Designing a minibinder against ribonuclease HII

The starting design is an 86-residue minibinder that lays two helices against ribonuclease HII from Katanobacteria.

Target sequence: MRFPENFQIEKGLFLSKGYKYIAGVDEVGRGPLAGPLVVAAAILDIEKILGIEETLENRINDVEYMYKTNYKNITDSKKISPNKRTRTNEFLMQECLSFSIAEIDNDTIDREGMSVCVSRAFEKAVASLKISPEFIITDVVQIHAVEKDRQLNIIEGDLKSISVGAASIIAKVYRDNLMVEMDKKFPLYGFSSHKGYGTSRHIEALKLHGPCEIHRKSFEPLASFLHTC

Starting binder: LKEMRRSWKARKALNNASYATVAAALKATERQIKEGIENGSATPEEIRELVRIAQMYENELEVLDKIDEELMEEEARIEEMEEAAR

Co-folded model of the target and the binder:
């Protein structure tokens, strides 16, 4: 049962604990050589999704099938095409009860390290939600500021939780759009294509032109390039 | 090789425009389905027909996505050839 498969955690929490406001939290941009770390948090309408699931089991009409198709695309952002990610993000902007985005820039990553930045960004994304979540689901990352019995940190959380899947898509679309804009400001590196990741094109551009303002100077190979003199 | 880049740009622009047109039509069809149900103005048969049309647009978007993937792969090859020609 594909539509409800990644909804089962949220469904169980709603039915057993009464939690209506469950936040999924996920990050993008740990690996790139340039640009920010981005974390998104998202709260979906669990009662609405449950109503759709009940209708589909009764097979009342084709409209509920169409709704199932839209919710089916809420999954790991890397498993759907860029166009499908964009359309799904537009759907999420209409359907989320609340969402938030936290950015940590490259200079802060260089100063404080990725681990500290991830922890801070997760806490900031949760704190910035307009609806205070009753429970939080993540892909592995434990949020220190949240009680252990109020969070679930799951291996492959973006596949196993529709809430984390939603956050994954929001974060990916947001960061990809930022990197397309950065390509306009810093056109020598190919950011619109590789989104700051260490492709051969990106490495060649670094050898030819050196780093720009948004490069993570503490990351290899930039750290080695800057110290070879 | 400059001809390849111009041809690619033209085909990319056409595919983007086609995608935008079909995506807009899908959104309009979904809105009609929603409104027809909510205000009771559409018969069940009319709703079924609109759902079939929405499915047709979804299938068309999937084809345009595959074409876009092929165009992006082609652009990578064109870029490699442009780099080698310097």
């Amino acid at each position: 049962m594909r539509f409800p498969e990644n909804f089962q955690i949220e469904k169980g929490l709603f039915l057993s604990k009464g939690y209506k406001y469950i936040a999924g939290v996920d990050e993008v941009g740990r690996g790139p050589l340039a640009g920010p770390l981005v974390v998104a948090a998202a709260i979906l309408d669990i009662e609405k999704i449950l109503g759709i699931e009940e209708t589909l089991e009764n097979r009342i009409n084709d409209v509920e099938y169409m709704y199932k198709t839209n919710y089916k695309n809420i999954t790991d952002s890397k498993k759907i095409s860029p166009n499908k990610r964009t359309r799904t993000n537009e759907f999420l902007m209409q359907e989320c009860l609340s969402f938030s985005i936290a950015e940590i820039d490259n200079d802060t990553i260089d100063r404080e390290g990725m681990s500290v930045c991830v922890s801070r960004a997760f806490e900031k994304a949760v704190a910035s939600l307009k609806i205070s979540p009753e429970f939080i689901i993540t892909d592995v990352v434990q949020i220190h500021a949240v009680e252990k019995d109020r969070q679930l940190n799951i291996i492959e959380g973006d596949l196993k939780s529709i809430s984390v899947g939603a956050a994954s898509i929001i974060a990916k679309v947001y960061r990809d759009n930022l990197m397309v804009e950065m390509d306009k400001k810093f056109p020598l590196y190919g950011f619109s294509s590789h989104k700051g990741y260490g492709t051969s094109r990106h490495i060649e551009a670094l050898k030819l032109h050196g780093p720009c303002e948004i490069h993570r100077k503490s990351f290899e190979p930039l750290a080695s390039f800057l110290h070879t003199c | 090789l400059k001809e390849m880049r111009r041809s690619w740009k033209a085909r990319k622009a056409l595919n983007n425009a086609s995608y935008a047109t079909v995506a807009a039509a899908l959104k309009a069809t979904e809105r009609q389905i929603k409104e027809g149900i909510e205000n009771g103005s559409a018969t069940p048969e009319e709703i079924r027909e609109l759902v079939r049309i929405a499915q047709m647009y979804e299938n068309e978007l999937e084809v345009l996505d595959k074409i876009d993937e092929e165009l992006m792969e082609e652009e990578a090859r064109i870029e490699e050839m442009e780099e080698a020609a310097r």

Helix 1 meets the target's Met66, Asn83, Arg87 and Glu90. Helix 2 rests against the target's Asp62 and Arg87, hydrogen-bonds to Ser81 and Asn83, and offers acidic side chains to Lys84, Arg87 and Arg201.

All structures and outcomes here are computed predictions, with nothing measured in a lab. Each mutant is built on and compared with the template, the best design so far. Mutations always refer to the binder.

What does V51H do, replacing a helix 2 valine that rests against the target's Asp62? Predicted affinity falls, and the template stays. The mutant cannot be placed reliably, so poor room for the larger ring is only a possible explanation.

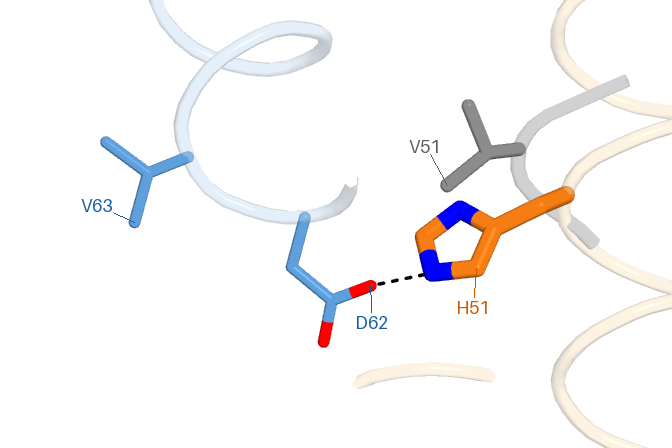
V51H beside Asp62 and Val63, with the old side chain gray, the new one orange and these target residues blue. Dashes in these pictures mark polar contacts in a single prediction; the description keeps to bonds found in a majority of the models.

How do A23W and A24E fare, at helix 1 positions with no lasting target contact? Predicted binding is stronger, and both enter the template. Trp23 lies against the target's Arg87 and Glu90 and hydrogen-bonds to the latter, while Glu24 finds no partner. The added packing probably explains the gain, though neither mutation is tested alone.

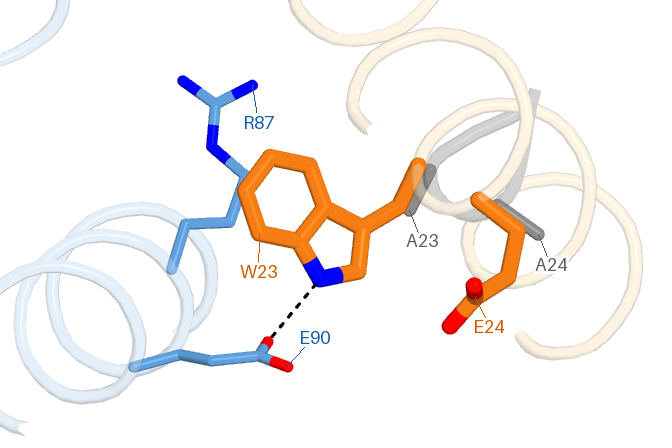
A23W and A24E with the target's Arg87 and Glu90.

Leu61 on helix 2 leans on the target's Arg87. What follows from L61E? Predicted affinity falls sharply, and leucine is kept. No dependable pose emerges. Although glutamate could pair with arginine, this spot may need nonpolar contact with the arginine's hydrocarbon stem.

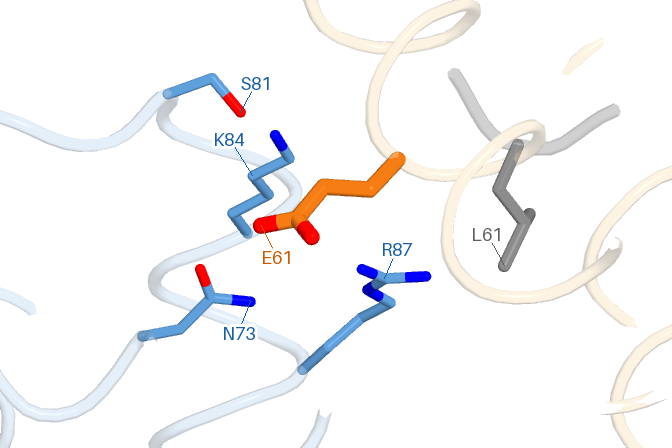
L61E laid onto the earlier pose, near the target's Ser81, Lys84 and Arg87.

Glu69 on helix 2 has no regular partner on the target. What does E69M bring? It is a predicted gain and is carried forward. Met69 settles against the target's Ser81, plausibly covering surface that glutamate leaves open. Elsewhere, the binder's Asn16 gains a hydrogen bond to target Asn83, while Glu79 loses its salt bridge to target Arg201.

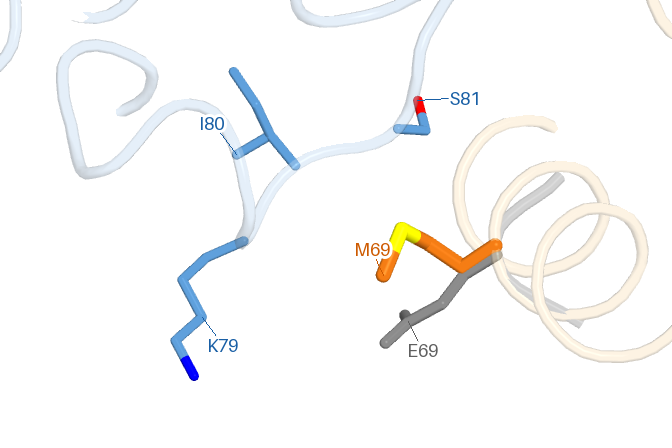
E69M with the target's Lys79, Ile80 and Ser81, the old binder laid onto the new pose.

What happens when N16W replaces that helix 1 asparagine bonded to the target's Asn83? The mutation is predicted to weaken binding and is dropped. Tryptophan still touches Asn83 but loses the hydrogen bond, a likely cost even though the binder's Asn15 now bonds there.

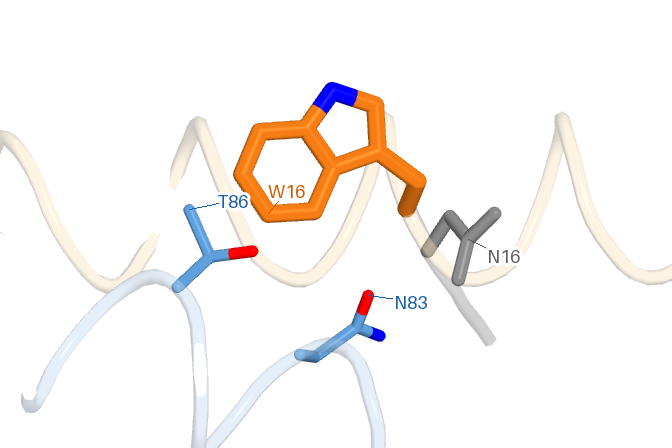
N16W with the target's Asn83 and Thr86.

Late in helix 2, Glu79 grazes the target's Thr199, Ser200 and Arg201, and Glu83 touches Ser200. How do E79D and E83V compare? Predicted affinity rises, and the template takes both. Asp79 forms a salt bridge with target Arg201 and a hydrogen bond with Ser193, while Val83 nestles against target Ser200, Arg201 and Glu204. Shorter side chains seem to fit this patch, but the credit cannot be divided.

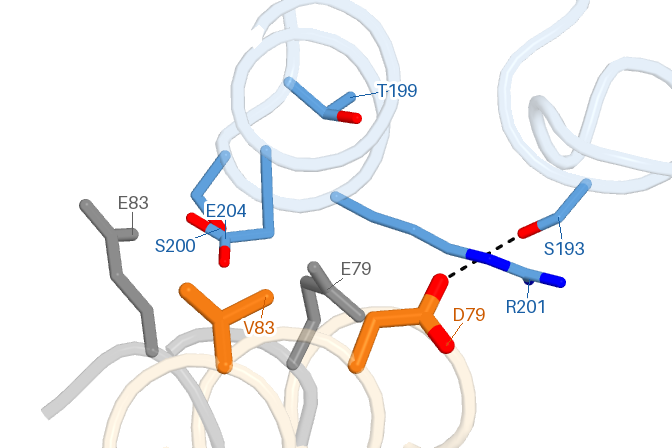
E79D and E83V with the target's Ser193, Ser200, Arg201 and Glu204.

The binder's Trp23 covers target Thr86, Arg87 and Glu90, while Asp68 on helix 2 touches target Ser81 and Pro82 and hydrogen-bonds to Asn83. What comes of W23N with D68E? Predicted binding is about the same, so the template stands. Asn23 still reaches Arg87, and Glu68 keeps an acid bonded to Asn83, which may preserve what matters.

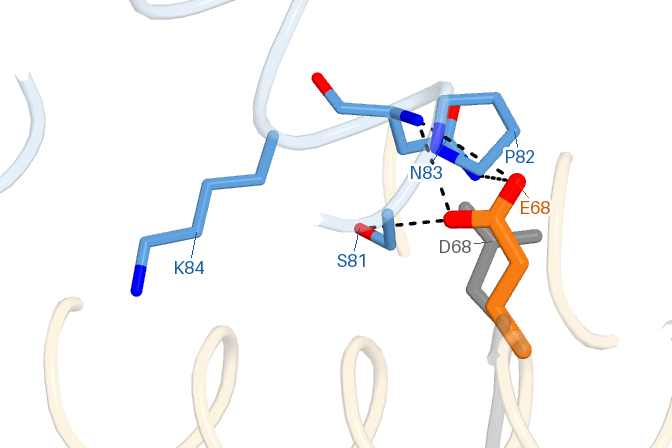
D68E with the target's Ser81, Pro82, Asn83 and Lys84.

Glu30 on helix 1 lies against target Met66, and the binder's Asp79 holds target Ser193 and Arg201. What is the effect of E30R with D79Q? The predicted loss is large, and neither is kept. Arg30 hydrogen-bonds to target Asn70 instead, and Gln79 touches Arg201 without the salt bridge or the Ser193 bond. Losing negative charge near a basic surface could be responsible, though either mutation may contribute.

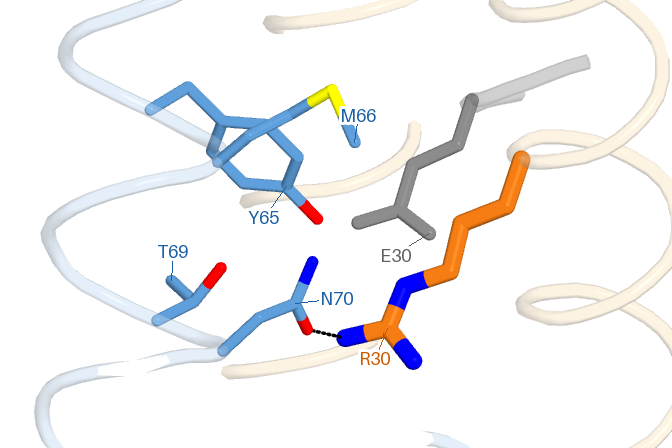
E30R with the target's Tyr65, Met66, Thr69 and Asn70.

Tyr19 on helix 1 sits against the target's Asn83. How does Y19N fare? Predicted binding is much stronger, and this mutant becomes the template. Asn19 keeps that contact and hydrogen-bonds to target Arg87. The binder's Asn15 gains a bond to Asn83, and its Asp65 switches salt bridges from target Lys84 to Arg87. A compact amide probably lets this polar network fit together better.

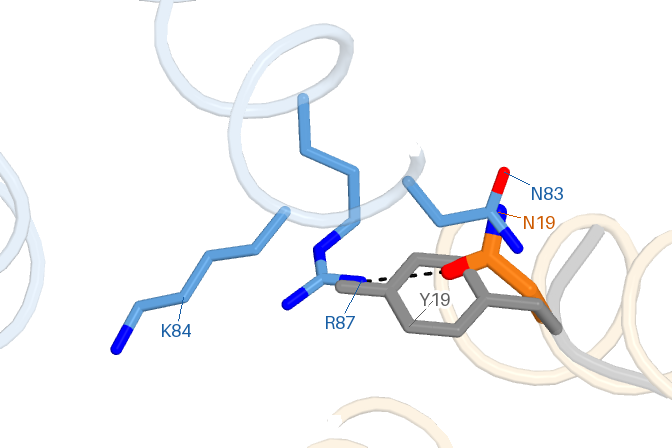
Y19N with the target's Asn83, Lys84 and Arg87.

The binder's Met69 now contacts target Ile80 and Ser81. What does M69Y do? Predicted affinity hardly moves, and methionine stays. Tyrosine covers the same residues and reaches target Lys79, but the binder's Asp65 loses its bond to Ser81. Either large, uncharged side chain appears to serve.

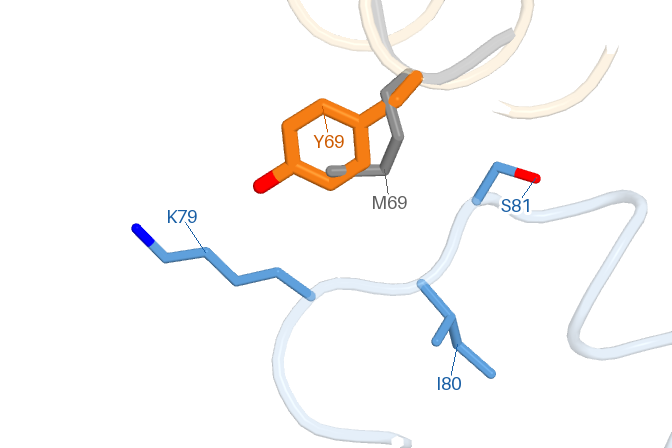
M69Y with the target's Lys79, Ile80 and Ser81.

On helix 1, Trp23 lies on target Arg87 and bonds to Glu90, while Ile37 touches target Val63. What about W23F with I37T? Predicted binding holds level, and the template is retained. Phe23 keeps the packing without the hydrogen bond, and Thr37 still meets Val63. As with Asn23, this suggests that reaching Arg87 matters more than bonding to Glu90.

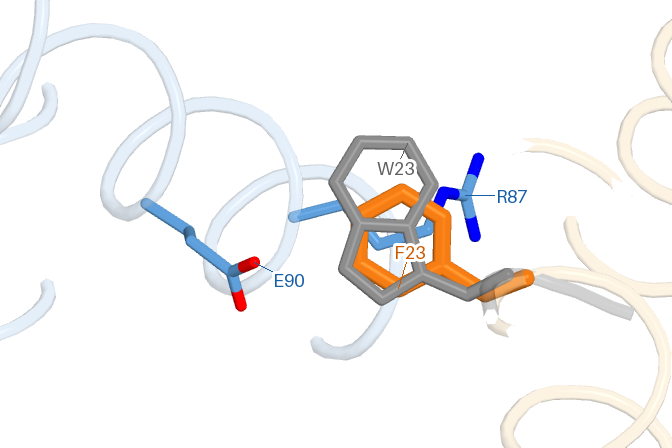
W23F with the target's Arg87 and Glu90.

How does E30L alone compare, given that the binder's Glu30 rests on target Met66? There is no clear change in predicted affinity, and glutamate remains. Leucine only brushes Met66, so it seems to add little packing, and the acid itself appears dispensable.

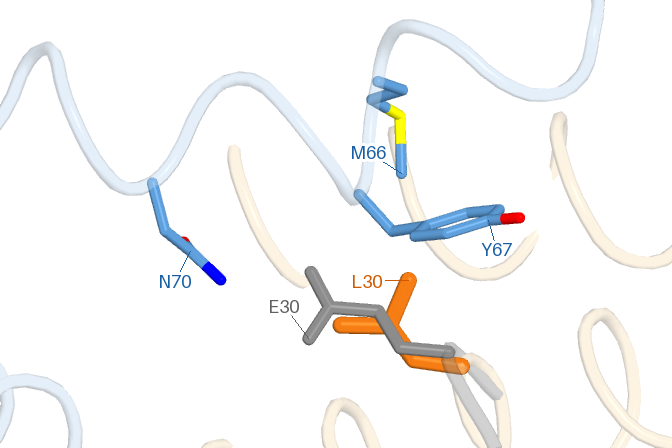
E30L with the target's Met66, Tyr67 and Asn70.

On helix 2, Ala54 skims target Tyr65, while Asp65 bonds to target Ser81, touches Lys84 and pairs with Arg87. What follows from A54L with D65A? Predicted binding is far weaker, and both are discarded. No trustworthy pose is available to explain it. Alanine cannot make aspartate's polar links, and leucine might crowd the interface, but their effects are not separated.

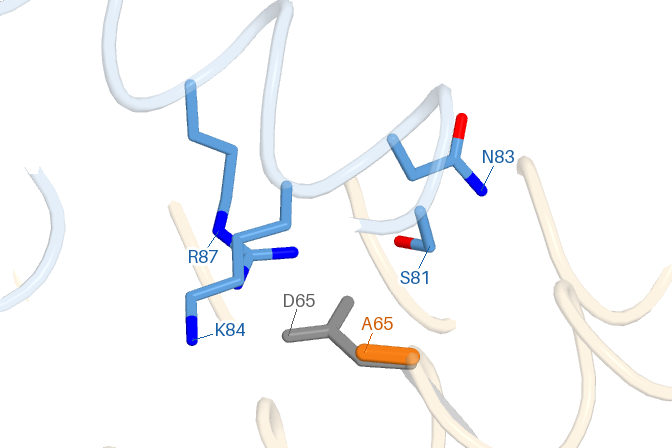
D65A laid onto the earlier pose, with the target's Ser81, Asn83, Lys84 and Arg87.

Also on helix 2, Arg48 just reaches target Asp62, and Gln55 lies against target Tyr65. What do R48K and Q55L bring? Predicted affinity is essentially unchanged, and neither is adopted. Lys48 has no stable contact, and Leu55 only grazes target Lys68, suggesting that the original contacts contribute little.

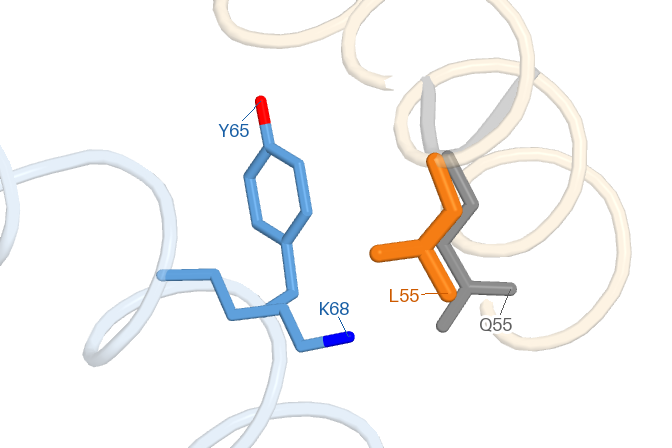
Q55L with the target's Tyr65 and Lys68.

What if Q55M and L61M replace the residues resting on the target's Tyr65 and Arg87, respectively? The pair is predicted to weaken binding and is set aside. Both methionines keep those partners, so the contacts do not explain the loss. Since position 55 tolerates leucine and position 61 fares poorly with glutamate, L61M is the likelier cause, though unproven.

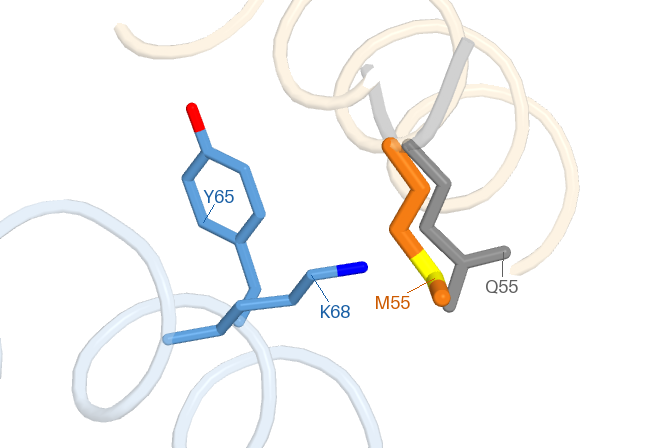
Q55M with the target's Tyr65 and Lys68.

The binder's Asp68 hydrogen-bonds to target Ser81 and Asn83, including the Asn83 backbone. How does D68R fare? Predicted affinity falls steeply, and aspartate stays. Arg68 lies against target Pro82 instead, the binder shifts, and its Asn15 and Asn16 lose their bonds to Asn83. A long, positive side chain probably cannot replace an acid that accepts hydrogen bonds at the start of a target helix.

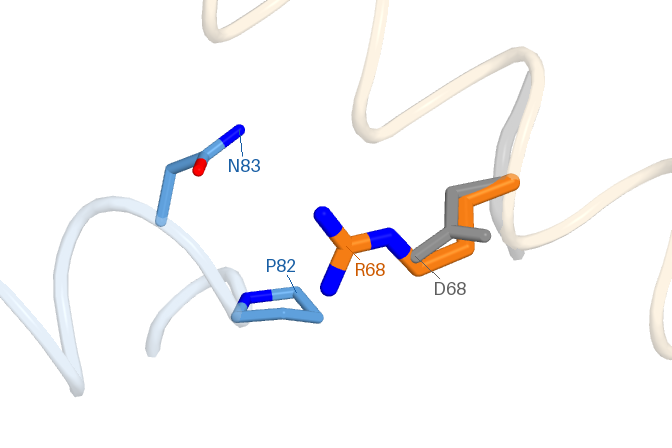
D68R with the target's Pro82 and Asn83, the old binder laid onto the new pose.

The best design overall carries Y19N, A23W, A24E, E69M, E79D and E83V. Its predicted binding is far stronger than the starting design's, and its interface is modelled with confidence.

Final binder: LKEMRRSWKARKALNNASNATVWEALKATERQIKEGIENGSATPEEIRELVRIAQMYENELEVLDKIDMELMEEEARIDEMEVAAR

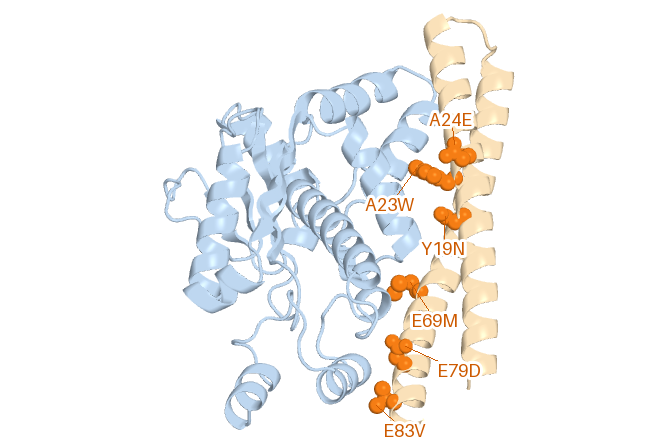
The final complex, with the target pale blue, the binder pale orange and side chains that differ from the start as orange spheres.

The predictions favor a polar network around the target's Ser81, Asn83 and Arg87, supplied by asparagines at binder positions 16 and 19, an acid at 68 and probably aspartate at 65. Around it, they favor leucine at 61, a side chain at 23 that reaches Arg87, and a large uncharged residue at 69. At the target's Arg201 patch, they favor binder Asp79 together with Val83.

Binder positions 30, 37, 48 and 55 accept some substitutions without predicted benefit. The predictions argue against bulky rings at 16, 19 and 51, glutamate at 61 and arginine at 68. They also disfavor the pairs E30R with D79Q, A54L with D65A, and Q55M with L61M.